# Tuning an antibody Fv against a CSD domain-containing protein

The target was a CSD domain-containing protein from the DPANN group.

Target sequence (residues unprefixed): MKGTVKFFNEGKGFGFIAGEDGKEYFVHKSGLKEGVTLNENDAVTFDVEEGDRGPKAANVAKEGSEAAPKSSEDKPKDPE

Starting Fv (heavy chain H:, light chain L:, each numbered sequentially): VH: QVQLQESGPGLVKPSQTLSLTCSFSGFSLSNKYQRIGWIRQPSGKGLEWLAYINYKGDTDYNPSLKSRLTISKDTSKNQVSLKITSVTAADTAVYFCARKEGILTDYWGQGTLVTVSS VL: DIQMTQSTSSLSASVGDRVTITCRASQRIGDYLAWYQQKPGKAVKLLIYYADYLDSGVPSRFSGSGSGTDYTLTISSLQQEDFATYFCQQNYNTSPTFGQGTKLEIK

Predicted complex (target, then binder):
Amino acid sequence: MKGTVKFFNEGKGFGFIAGEDGKEYFVHKSGLKEGVTLNENDAVTFDVEEGDRGPKAANVAKEGSEAAPKSSEDKPKDPE
Amino acid sequence: QVQLQESGPGLVKPSQTLSLTCSFSGFSLSNKYQRIGWIRQPSGKGLEWLAYINYKGDTDYNPSLKSRLTISKDTSKNQVSLKITSVTAADTAVYFCARKEGILTDYWGQGTLVTVSS
Amino acid sequence: DIQMTQSTSSLSASVGDRVTITCRASQRIGDYLAWYQQKPGKAVKLLIYYADYLDSGVPSRFSGSGSGTDYTLTISSLQQEDFATYFCQQNYNTSPTFGQGTKLEIK
Repeated sequence: MKGTVKFFNEGKGFGFIAGEDGKEYFVHKSGLKEGVTLNENDAVTFDVEEGDRGPKAANVAKEGSEAAPKSSEDKPKDPE
Repeated sequence: QVQLQESGPGLVKPSQTLSLTCSFSGFSLSNKYQRIGWIRQPSGKGLEWLAYINYKGDTDYNPSLKSRLTISKDTSKNQVSLKITSVTAADTAVYFCARKEGILTDYWGQGTLVTVSS
Repeated sequence: DIQMTQSTSSLSASVGDRVTITCRASQRIGDYLAWYQQKPGKAVKLLIYYADYLDSGVPSRFSGSGSGTDYTLTISSLQQEDFATYFCQQNYNTSPTFGQGTKLEIK
């Protein structure tokens, strides 16, 4: 899934990713691929963790683009 | 370096308004994931959440107490205040100020005791 | 309201013991569960968030586990400074609620 980093606290090692599906996903530093660091508005790819937990991101990597579209308070609706 | 410090009256008479102030340092309320709020604990009892306020001034209140609570902020002074109207002995507690960031309530003050007594 | 229940109000243990403290939610909370340590006259300390992640600076002897409605805090080798009261808390909805606490005492 593609998404945009909304917030990441480096000192605590957690944050949130806005997914392309319109949901917010919790991310912990243990769910980042090796060597990945996150900043607000980074474009990322990630897997949704399965199971009974709330929305959580795993295997988070940068897309290689630093410029995610600037989000308004409402993200664009699904382009599908 | 994040610090929160509560200030309150110590003693309040029944039916009066209780006013509390939280002074904070080492961070600022800068985005929607950051809140400061109030939690209280009667002697020997559990914790009860009262209210949160965010950087825009959006508020959330404990529904069971909402009619008596007002939370506000003064960004220029790095302060958050709570008022509780029409107090009774049931409002006697230690009052904590706390920061929430995302899903974490990670920094608390040491608490201030407020006693409601004639 | 989501009720948080800690069935044990007090627990006695010795330094070096493995201790477990349990917490049950009245509904599924998506692992939005935190654990706190409280000592008399001190600020409350966050230990665990999202059921199993340690806050910064928390000793590795603390761990969290569980899912759905049933959650556990474990102290793998109890230290002198760990005698305190421990609270669970749900952060699933806009009205956070706490367990009533479990006091861990010296045996």

All structures and binding effects here were computed rather than measured, and would need confirming at the bench.

## Round 1

The first swaps were L:Tyr49→Val/L:Tyr53→Ser. Both tyrosines had rested against Phe26 and His28, with L:Tyr49 hydrogen bonding to the Lys12 backbone and L:Tyr53 to Lys56. Predicted binding was diminished, so the starting Fv remained the working design.

L:Val49 only grazed Lys12 and Phe14, while L:Ser53 hydrogen bonded to His28. The pose shifted, and L:Asp31 lost its salt bridge to Arg53. The small side chains probably could not cover this aromatic surface.

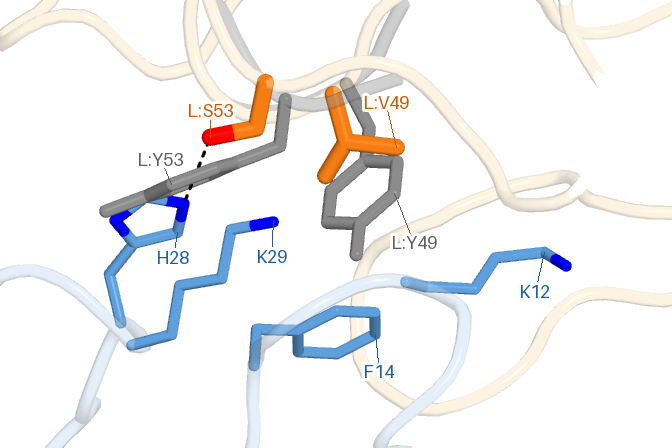
L:Tyr49→Val/L:Tyr53→Ser, with the old binder laid onto the new pose, old side chains gray, new ones orange, and target Lys12, Phe14, His28 and Lys29 blue. The close-ups each come from a single predicted structure, whose polar contacts are dashed; the text follows the consensus of the predictions, so the two can differ.

## Round 2

H:Tyr107→Trp/L:Tyr53→Asn replaced a ring touching Lys12 and the ring lying against Phe26, His28 and Lys56. As modeled, it appeared to impair binding severely and was discarded.

No reliable pose emerged, so there were no new contacts to read. Losing the L:Tyr53 ring was a plausible cause, though the bulkier tryptophan may have contributed.

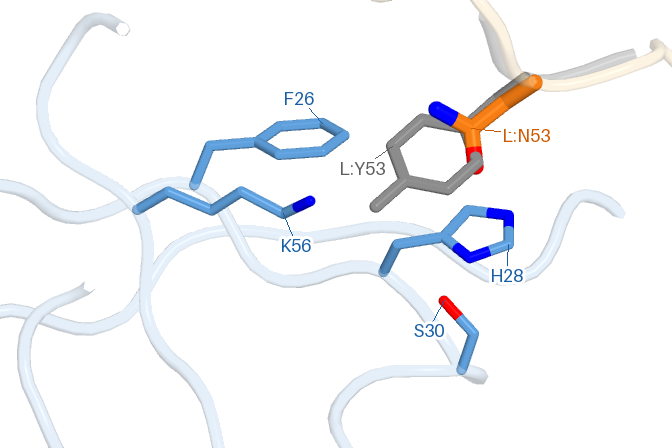
L:Tyr53→Asn, overlaid on the earlier pose near Phe26, His28 and Lys56.

## Round 3

H:Lys56→Ile/L:Tyr53→Gly changed a lysine with no lasting target contact and removed the same light-chain ring. It seemed to diminish predicted affinity sharply and was dropped.

The Fv could not be placed with confidence. Suspicion fell on L:Tyr53, the common thread so far, although it had not been swapped alone.

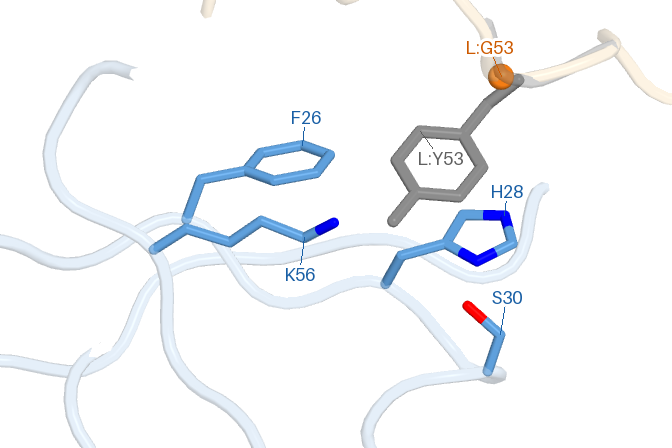
L:Tyr53→Gly, overlaid on the earlier pose near Phe26, His28 and Lys56.

## Round 4

Here H:Leu104→Tyr/L:Tyr32→Phe was examined. The leucine had leaned on Phe14, and L:Tyr32 had brushed Gly54 and Pro55. Computed binding was diminished, and neither swap was kept.

H:Tyr104 still met Phe14 and L:Phe32 settled against Pro55, but H:Ile103 lost Phe26. The larger ring may have displaced its neighbor in CDR-H3.

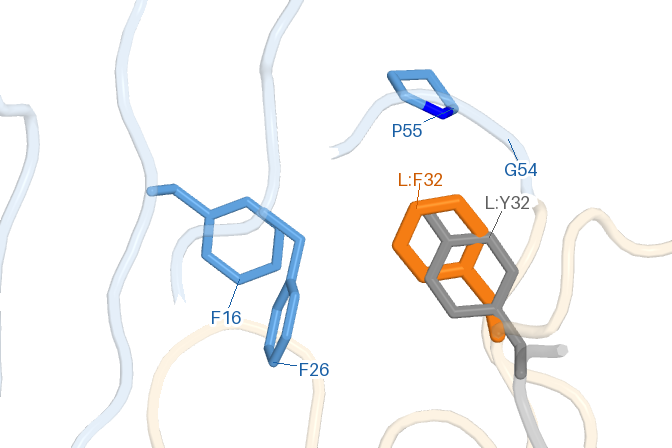
L:Tyr32→Phe beside Phe16, Phe26, Gly54 and Pro55.

## Round 5

H:Glu101→Gly/L:Tyr32→Asn removed a glutamate that touched Phe7 and hydrogen bonded to Asn9, plus the tyrosine near Gly54 and Pro55. In the model it appeared to impair binding greatly and was rejected.

Without a dependable pose, contacts could not explain this. Glycine might have made CDR-H3 too flexible.

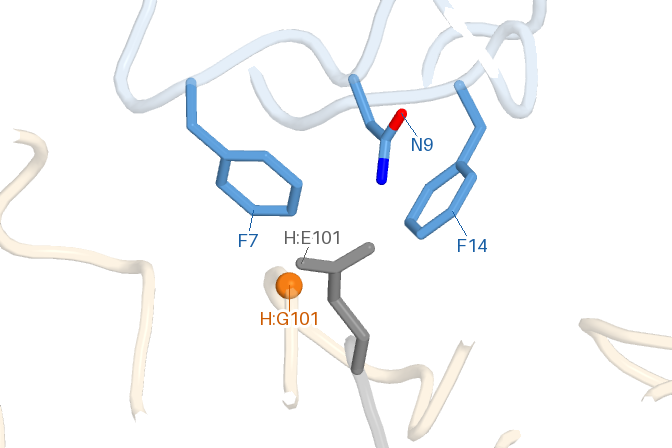
H:Glu101→Gly beside Phe7, Asn9 and Phe14.

## Round 6

H:Glu101→Leu/L:Asp52→Glu changed the same glutamate and an aspartate salt-bridged to Arg53. It seemed to enhance predicted affinity and became the working design.

H:Leu101 nestled against Phe14, and L:Glu52 reached both Arg53 and Lys56. L:Asp31 gained a hydrogen bond to the Gly54 backbone as L:Gly30 lost its own. Leucine plausibly suited the aromatic patch, and the longer acid the basic loop, but this round could not separate them.

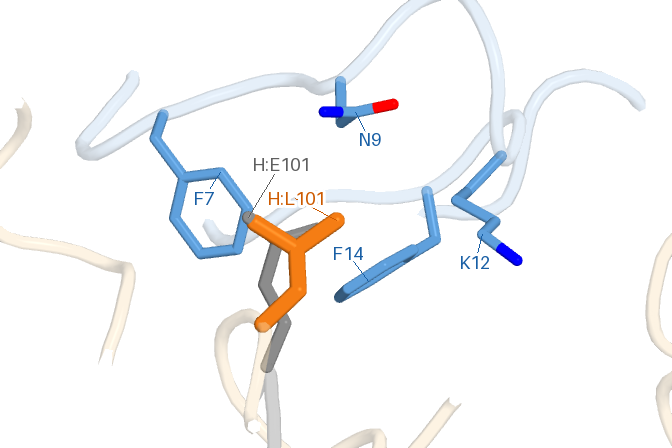
H:Glu101→Leu beside Phe7, Asn9, Lys12 and Phe14.

## Round 7

This round examined L:Tyr50→Ser. The tyrosine had covered Phe26 and hydrogen bonded to the Pro55 backbone. Predicted binding was diminished, so the tyrosine stayed.

Serine scarcely reached Phe26, the pose moved, and L:Asp31 let go of Gly54. The ring probably helped seat the light chain across Phe26 and the adjoining loop.

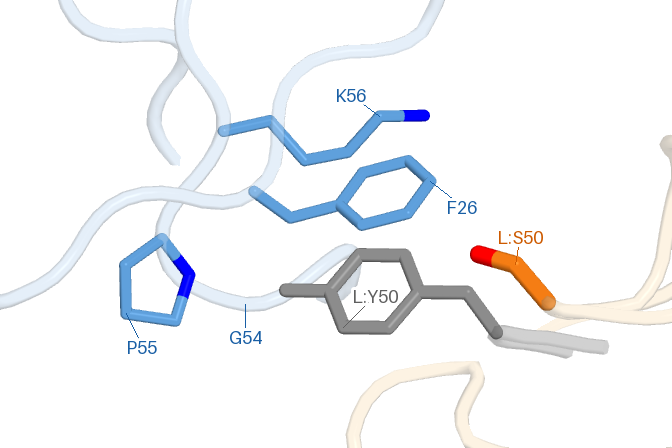
L:Tyr50→Ser beside Phe26, Gly54, Pro55 and Lys56.

## Round 8

H:Lys56→Asn/H:Asp106→Ser altered a lysine without a steady partner and an aspartate salt-bridged to Lys12. As modeled, it appeared to impair binding badly and was set aside.

No trustworthy pose was found. Losing the charge pair with Lys12 was the likelier cause, though H:Lys56 had also changed in round 3 and could not be cleared.

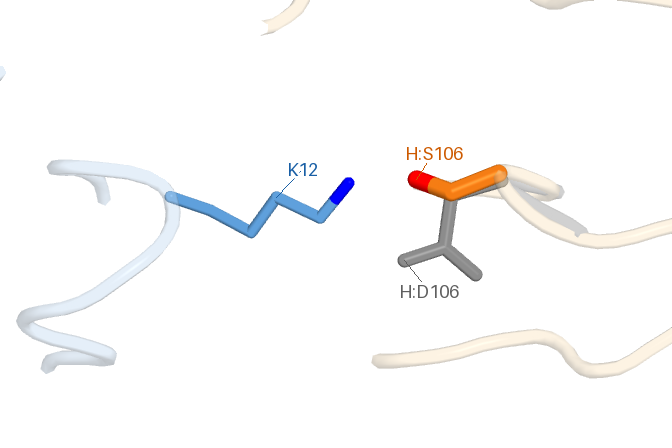
H:Asp106→Ser, overlaid on the earlier pose near Lys12.

## Round 9

H:Ile103→Ser replaced a side chain packed against Phe16 and Phe26. It seemed to diminish computed affinity and was not kept.

Serine made only glancing contact with Phe16, and H:Leu104 came off Lys12. A small polar group was probably a poor cover for these phenylalanines, despite some new packing elsewhere.

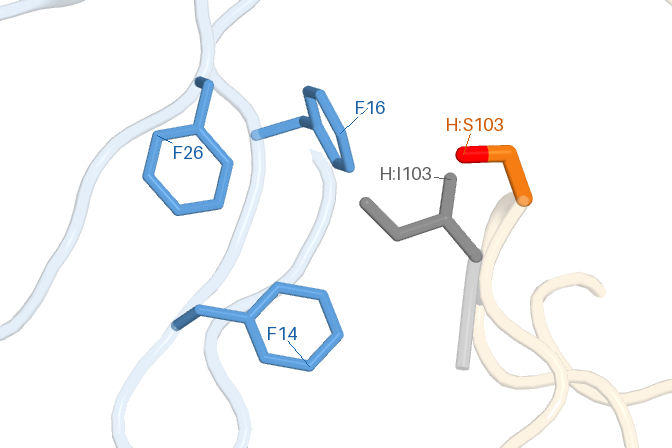
H:Ile103→Ser beside Phe14, Phe16 and Phe26.

## Round 10

Here the swaps were H:Leu104→Ile/L:Glu52→Ser. The leucine had touched Lys12 and Phe14, and the glutamate had paired with Arg53 and Lys56. Predicted binding was essentially unaffected, and the working design stood.

Isoleucine kept the same partners, while serine merely skimmed Arg53 and H:Ile103 lost Phe26. The L:Glu52 salt bridges looked dispensable, perhaps because water competes well for surface charges.

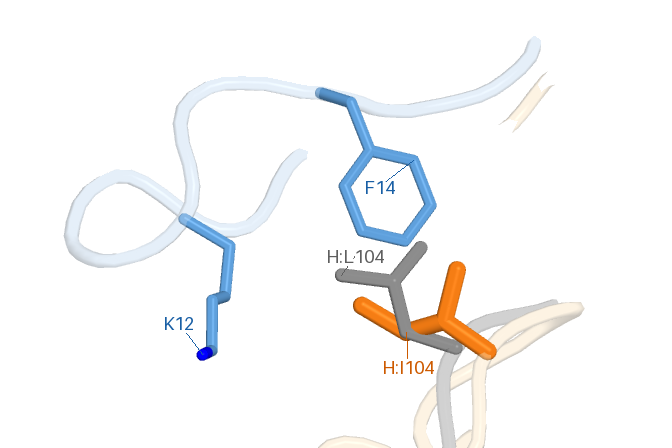
H:Leu104→Ile near Lys12 and Phe14, with the old binder laid onto the new pose.

## Round 11

Next came H:Tyr33→Trp/L:Asp31→Val. The tyrosine had touched Phe7 and hydrogen bonded to the Lys6 backbone; the aspartate had held Arg53 and the Gly54 backbone. The pair appeared to impair modeled binding severely and was dropped.

Tryptophan lay against Lys6 and Phe7, and valine against Arg53, without those polar bonds. L:Arg28 also lost its salt bridge to target Asp52, and L:Tyr50 its bond to Pro55. Packing apparently could not replace this polar network, though neither swap was isolated.

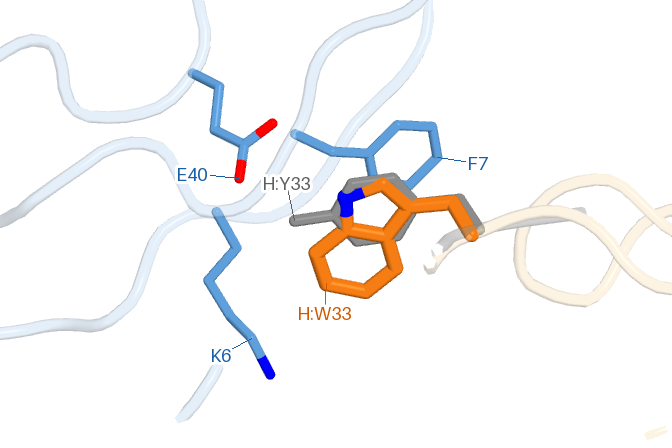
H:Tyr33→Trp beside Lys6, Phe7 and Glu40.

## Round 12

H:Leu104→Ile/L:Ser56→Thr changed the leucine on Lys12 and Phe14 and a serine just reaching Gly11. It seemed to leave predicted affinity intact and was not adopted.

Both replacements kept their predecessors' contacts, as might be expected of such conservative swaps.

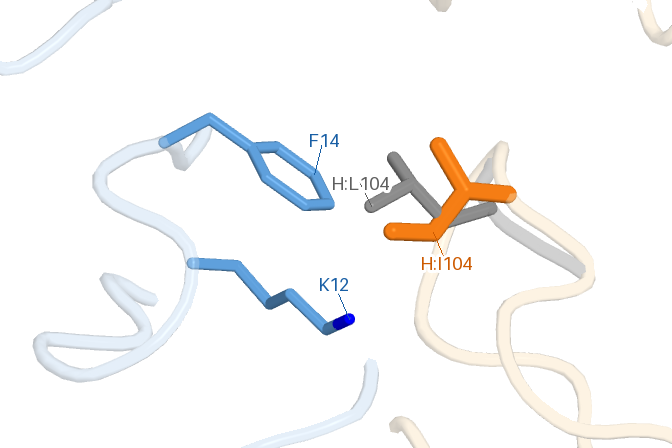
H:Leu104→Ile near Lys12 and Phe14, with the old binder superposed on the new pose.

## Round 13

Here H:Asp58→Glu/H:Leu104→Ile was examined, involving that leucine again and an aspartate with no stable target contact. Computed binding was about the same, so nothing was carried forward.

H:Glu58 found no partner, and isoleucine again met Lys12 and Phe14. Either aliphatic side chain apparently served there.

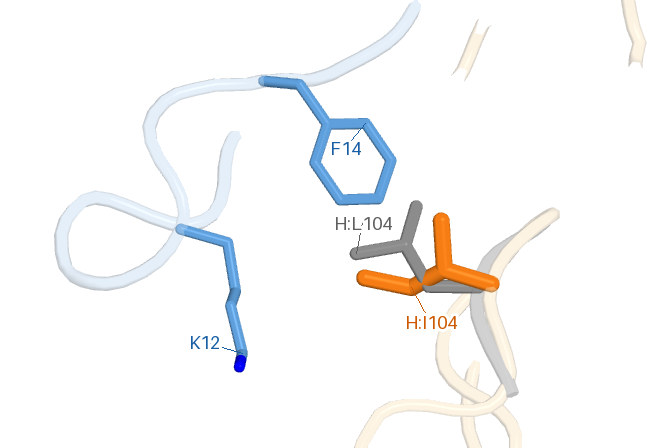
H:Leu104→Ile beside Lys12 and Phe14.

## Round 14

H:Ile36→Val/H:Gly102→Glu changed an isoleucine that did not steadily touch the target and a glycine grazing Phe7. As modeled, it appeared to enhance binding, and both swaps joined the working design.

H:Glu102 lay against Phe7 and Phe14, H:Val36 remained unengaged, and H:Arg99 now sat near the like-charged Lys12. Glutamate's methylenes may have filled space that glycine left empty, though an indirect effect of valine remained possible.

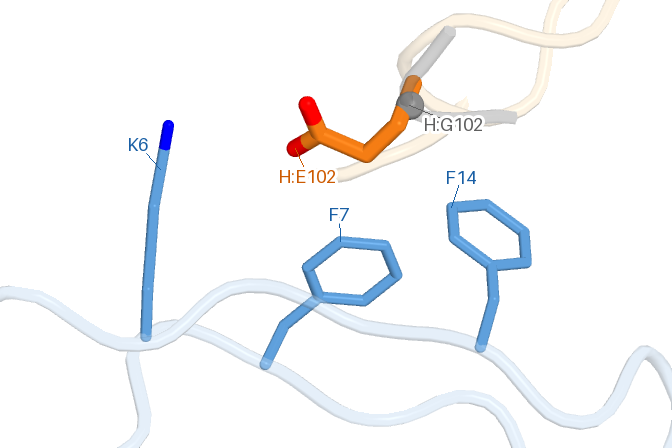
H:Gly102→Glu beside Lys6, Phe7 and Phe14.

## Round 15

H:Arg99→His/H:Tyr107→Phe replaced that arginine and a tyrosine now only brushing Lys12. It seemed to leave predicted affinity much as it was and was not retained.

Histidine made no lasting contact, phenylalanine still brushed Lys12, and L:Tyr50 lost its packing against Gly54. Any repulsion from the arginine was probably minor, or its relief was offset.

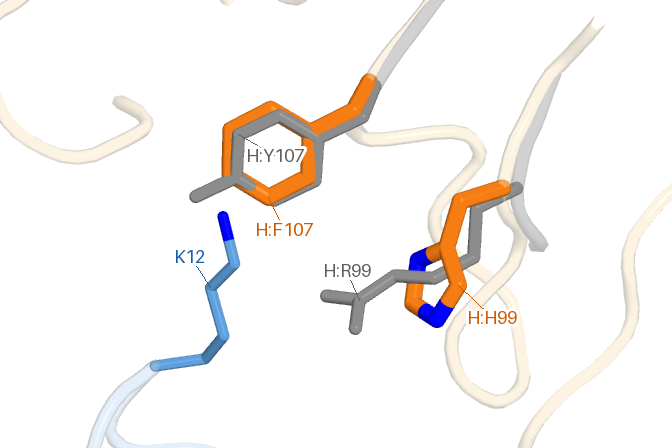
H:Arg99→His/H:Tyr107→Phe beside Lys12.

## Round 16

This round examined H:Gly57→Asp, at a CDR-H2 position with no consistent target contact. Predicted binding was largely unaffected, and glycine stayed.

The aspartate found no partner either, presumably lying too far away to matter.

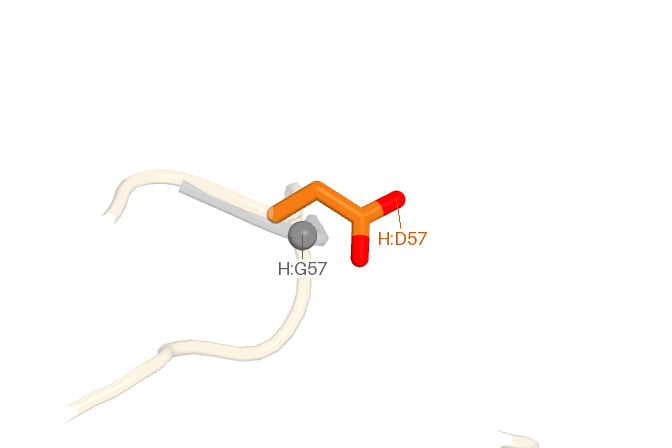
H:Gly57→Asp, with no target residue close enough to draw.

## Round 17

H:Tyr33→His replaced a ring that touched Phe7 and hydrogen bonded to Glu40 and the Lys6 backbone. It appeared to enhance modeled binding and entered the working design.

Histidine kept Phe7 and Glu40 but gave up Lys6, while H:Leu101 gained packing against Phe14. The smaller ring may have let the heavy chain settle better, though the contacts did not fully explain the gain.

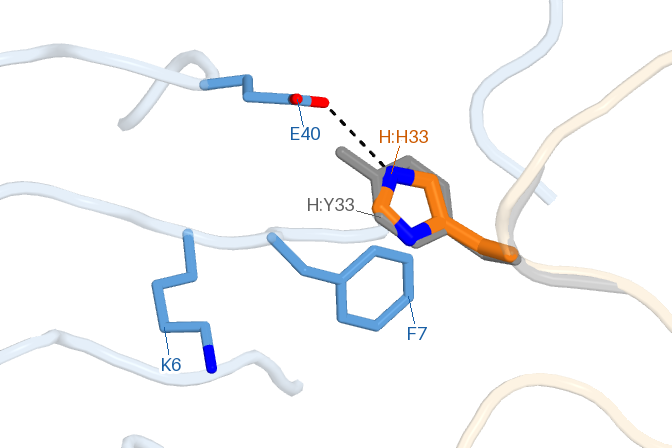
H:Tyr33→His beside Lys6, Phe7 and Glu40.

## Round 18

H:Glu102→Val/H:Tyr107→Lys changed the glutamate on Phe7 and Phe14 and the tyrosine skimming Lys12. It seemed to diminish predicted affinity and was discarded.

Valine touched Phe7 and Phe16 but not Phe14, and lysine made no steady contact. Valine's shorter, branched shape or the extra positive charge near Lys12 could have been responsible.

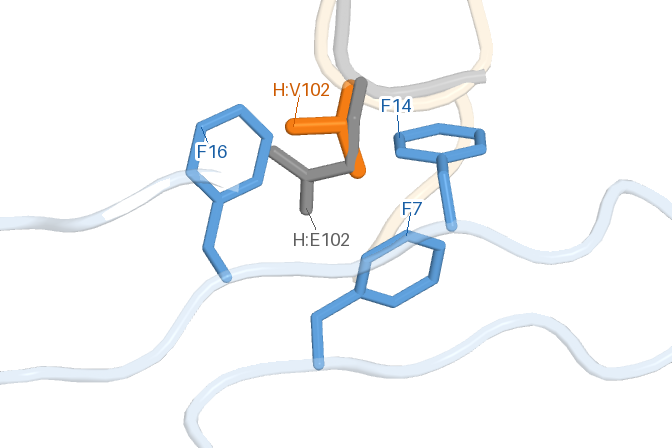
H:Glu102→Val beside Phe7, Phe14 and Phe16.

## What this target wanted

The best design came from round 17 and was predicted to bind far better than the start. It carried H:Tyr33→His/H:Ile36→Val/H:Glu101→Leu/H:Gly102→Glu/L:Asp52→Glu.

Final Fv: VH: QVQLQESGPGLVKPSQTLSLTCSFSGFSLSNKHQRVGWIRQPSGKGLEWLAYINYKGDTDYNPSLKSRLTISKDTSKNQVSLKITSVTAADTAVYFCARKLEILTDYWGQGTLVTVSS VL: DIQMTQSTSSLSASVGDRVTITCRASQRIGDYLAWYQQKPGKAVKLLIYYAEYLDSGVPSRFSGSGSGTDYTLTISSLQQEDFATYFCQQNYNTSPTFGQGTKLEIK

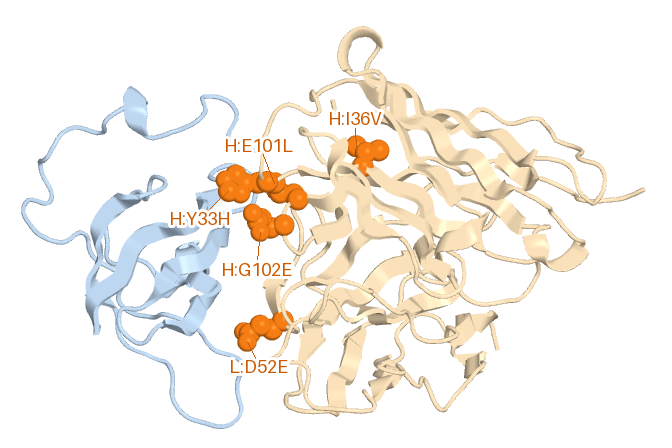
The final complex, with the target pale blue, the binder pale orange and side chains that differ from the start as orange spheres.

The predictions favored covering the target's aromatic face. H:Leu101, H:Glu102, H:Ile103 and H:Leu104 spread side-chain carbon over Phe7, Phe14 and Phe16, with isoleucine an acceptable substitute for H:Leu104. L:Tyr49, L:Tyr50 and L:Tyr53 surrounded Phe26, combining ring packing with hydrogen bonds. Beside Phe7 and Glu40, the compact H:His33 was preferred to tyrosine.

They also favored keeping H:Asp106 opposite Lys12 and L:Asp31 opposite Arg53, though that evidence came from paired swaps, and the charge of L:Glu52 looked optional. The clearest things to avoid were small polar replacements for L:Tyr50 or H:Ile103. Every design lacking the L:Tyr53 ring was also predicted to bind worse, as were those with bulkier rings at H:33 or H:104, each alongside another swap.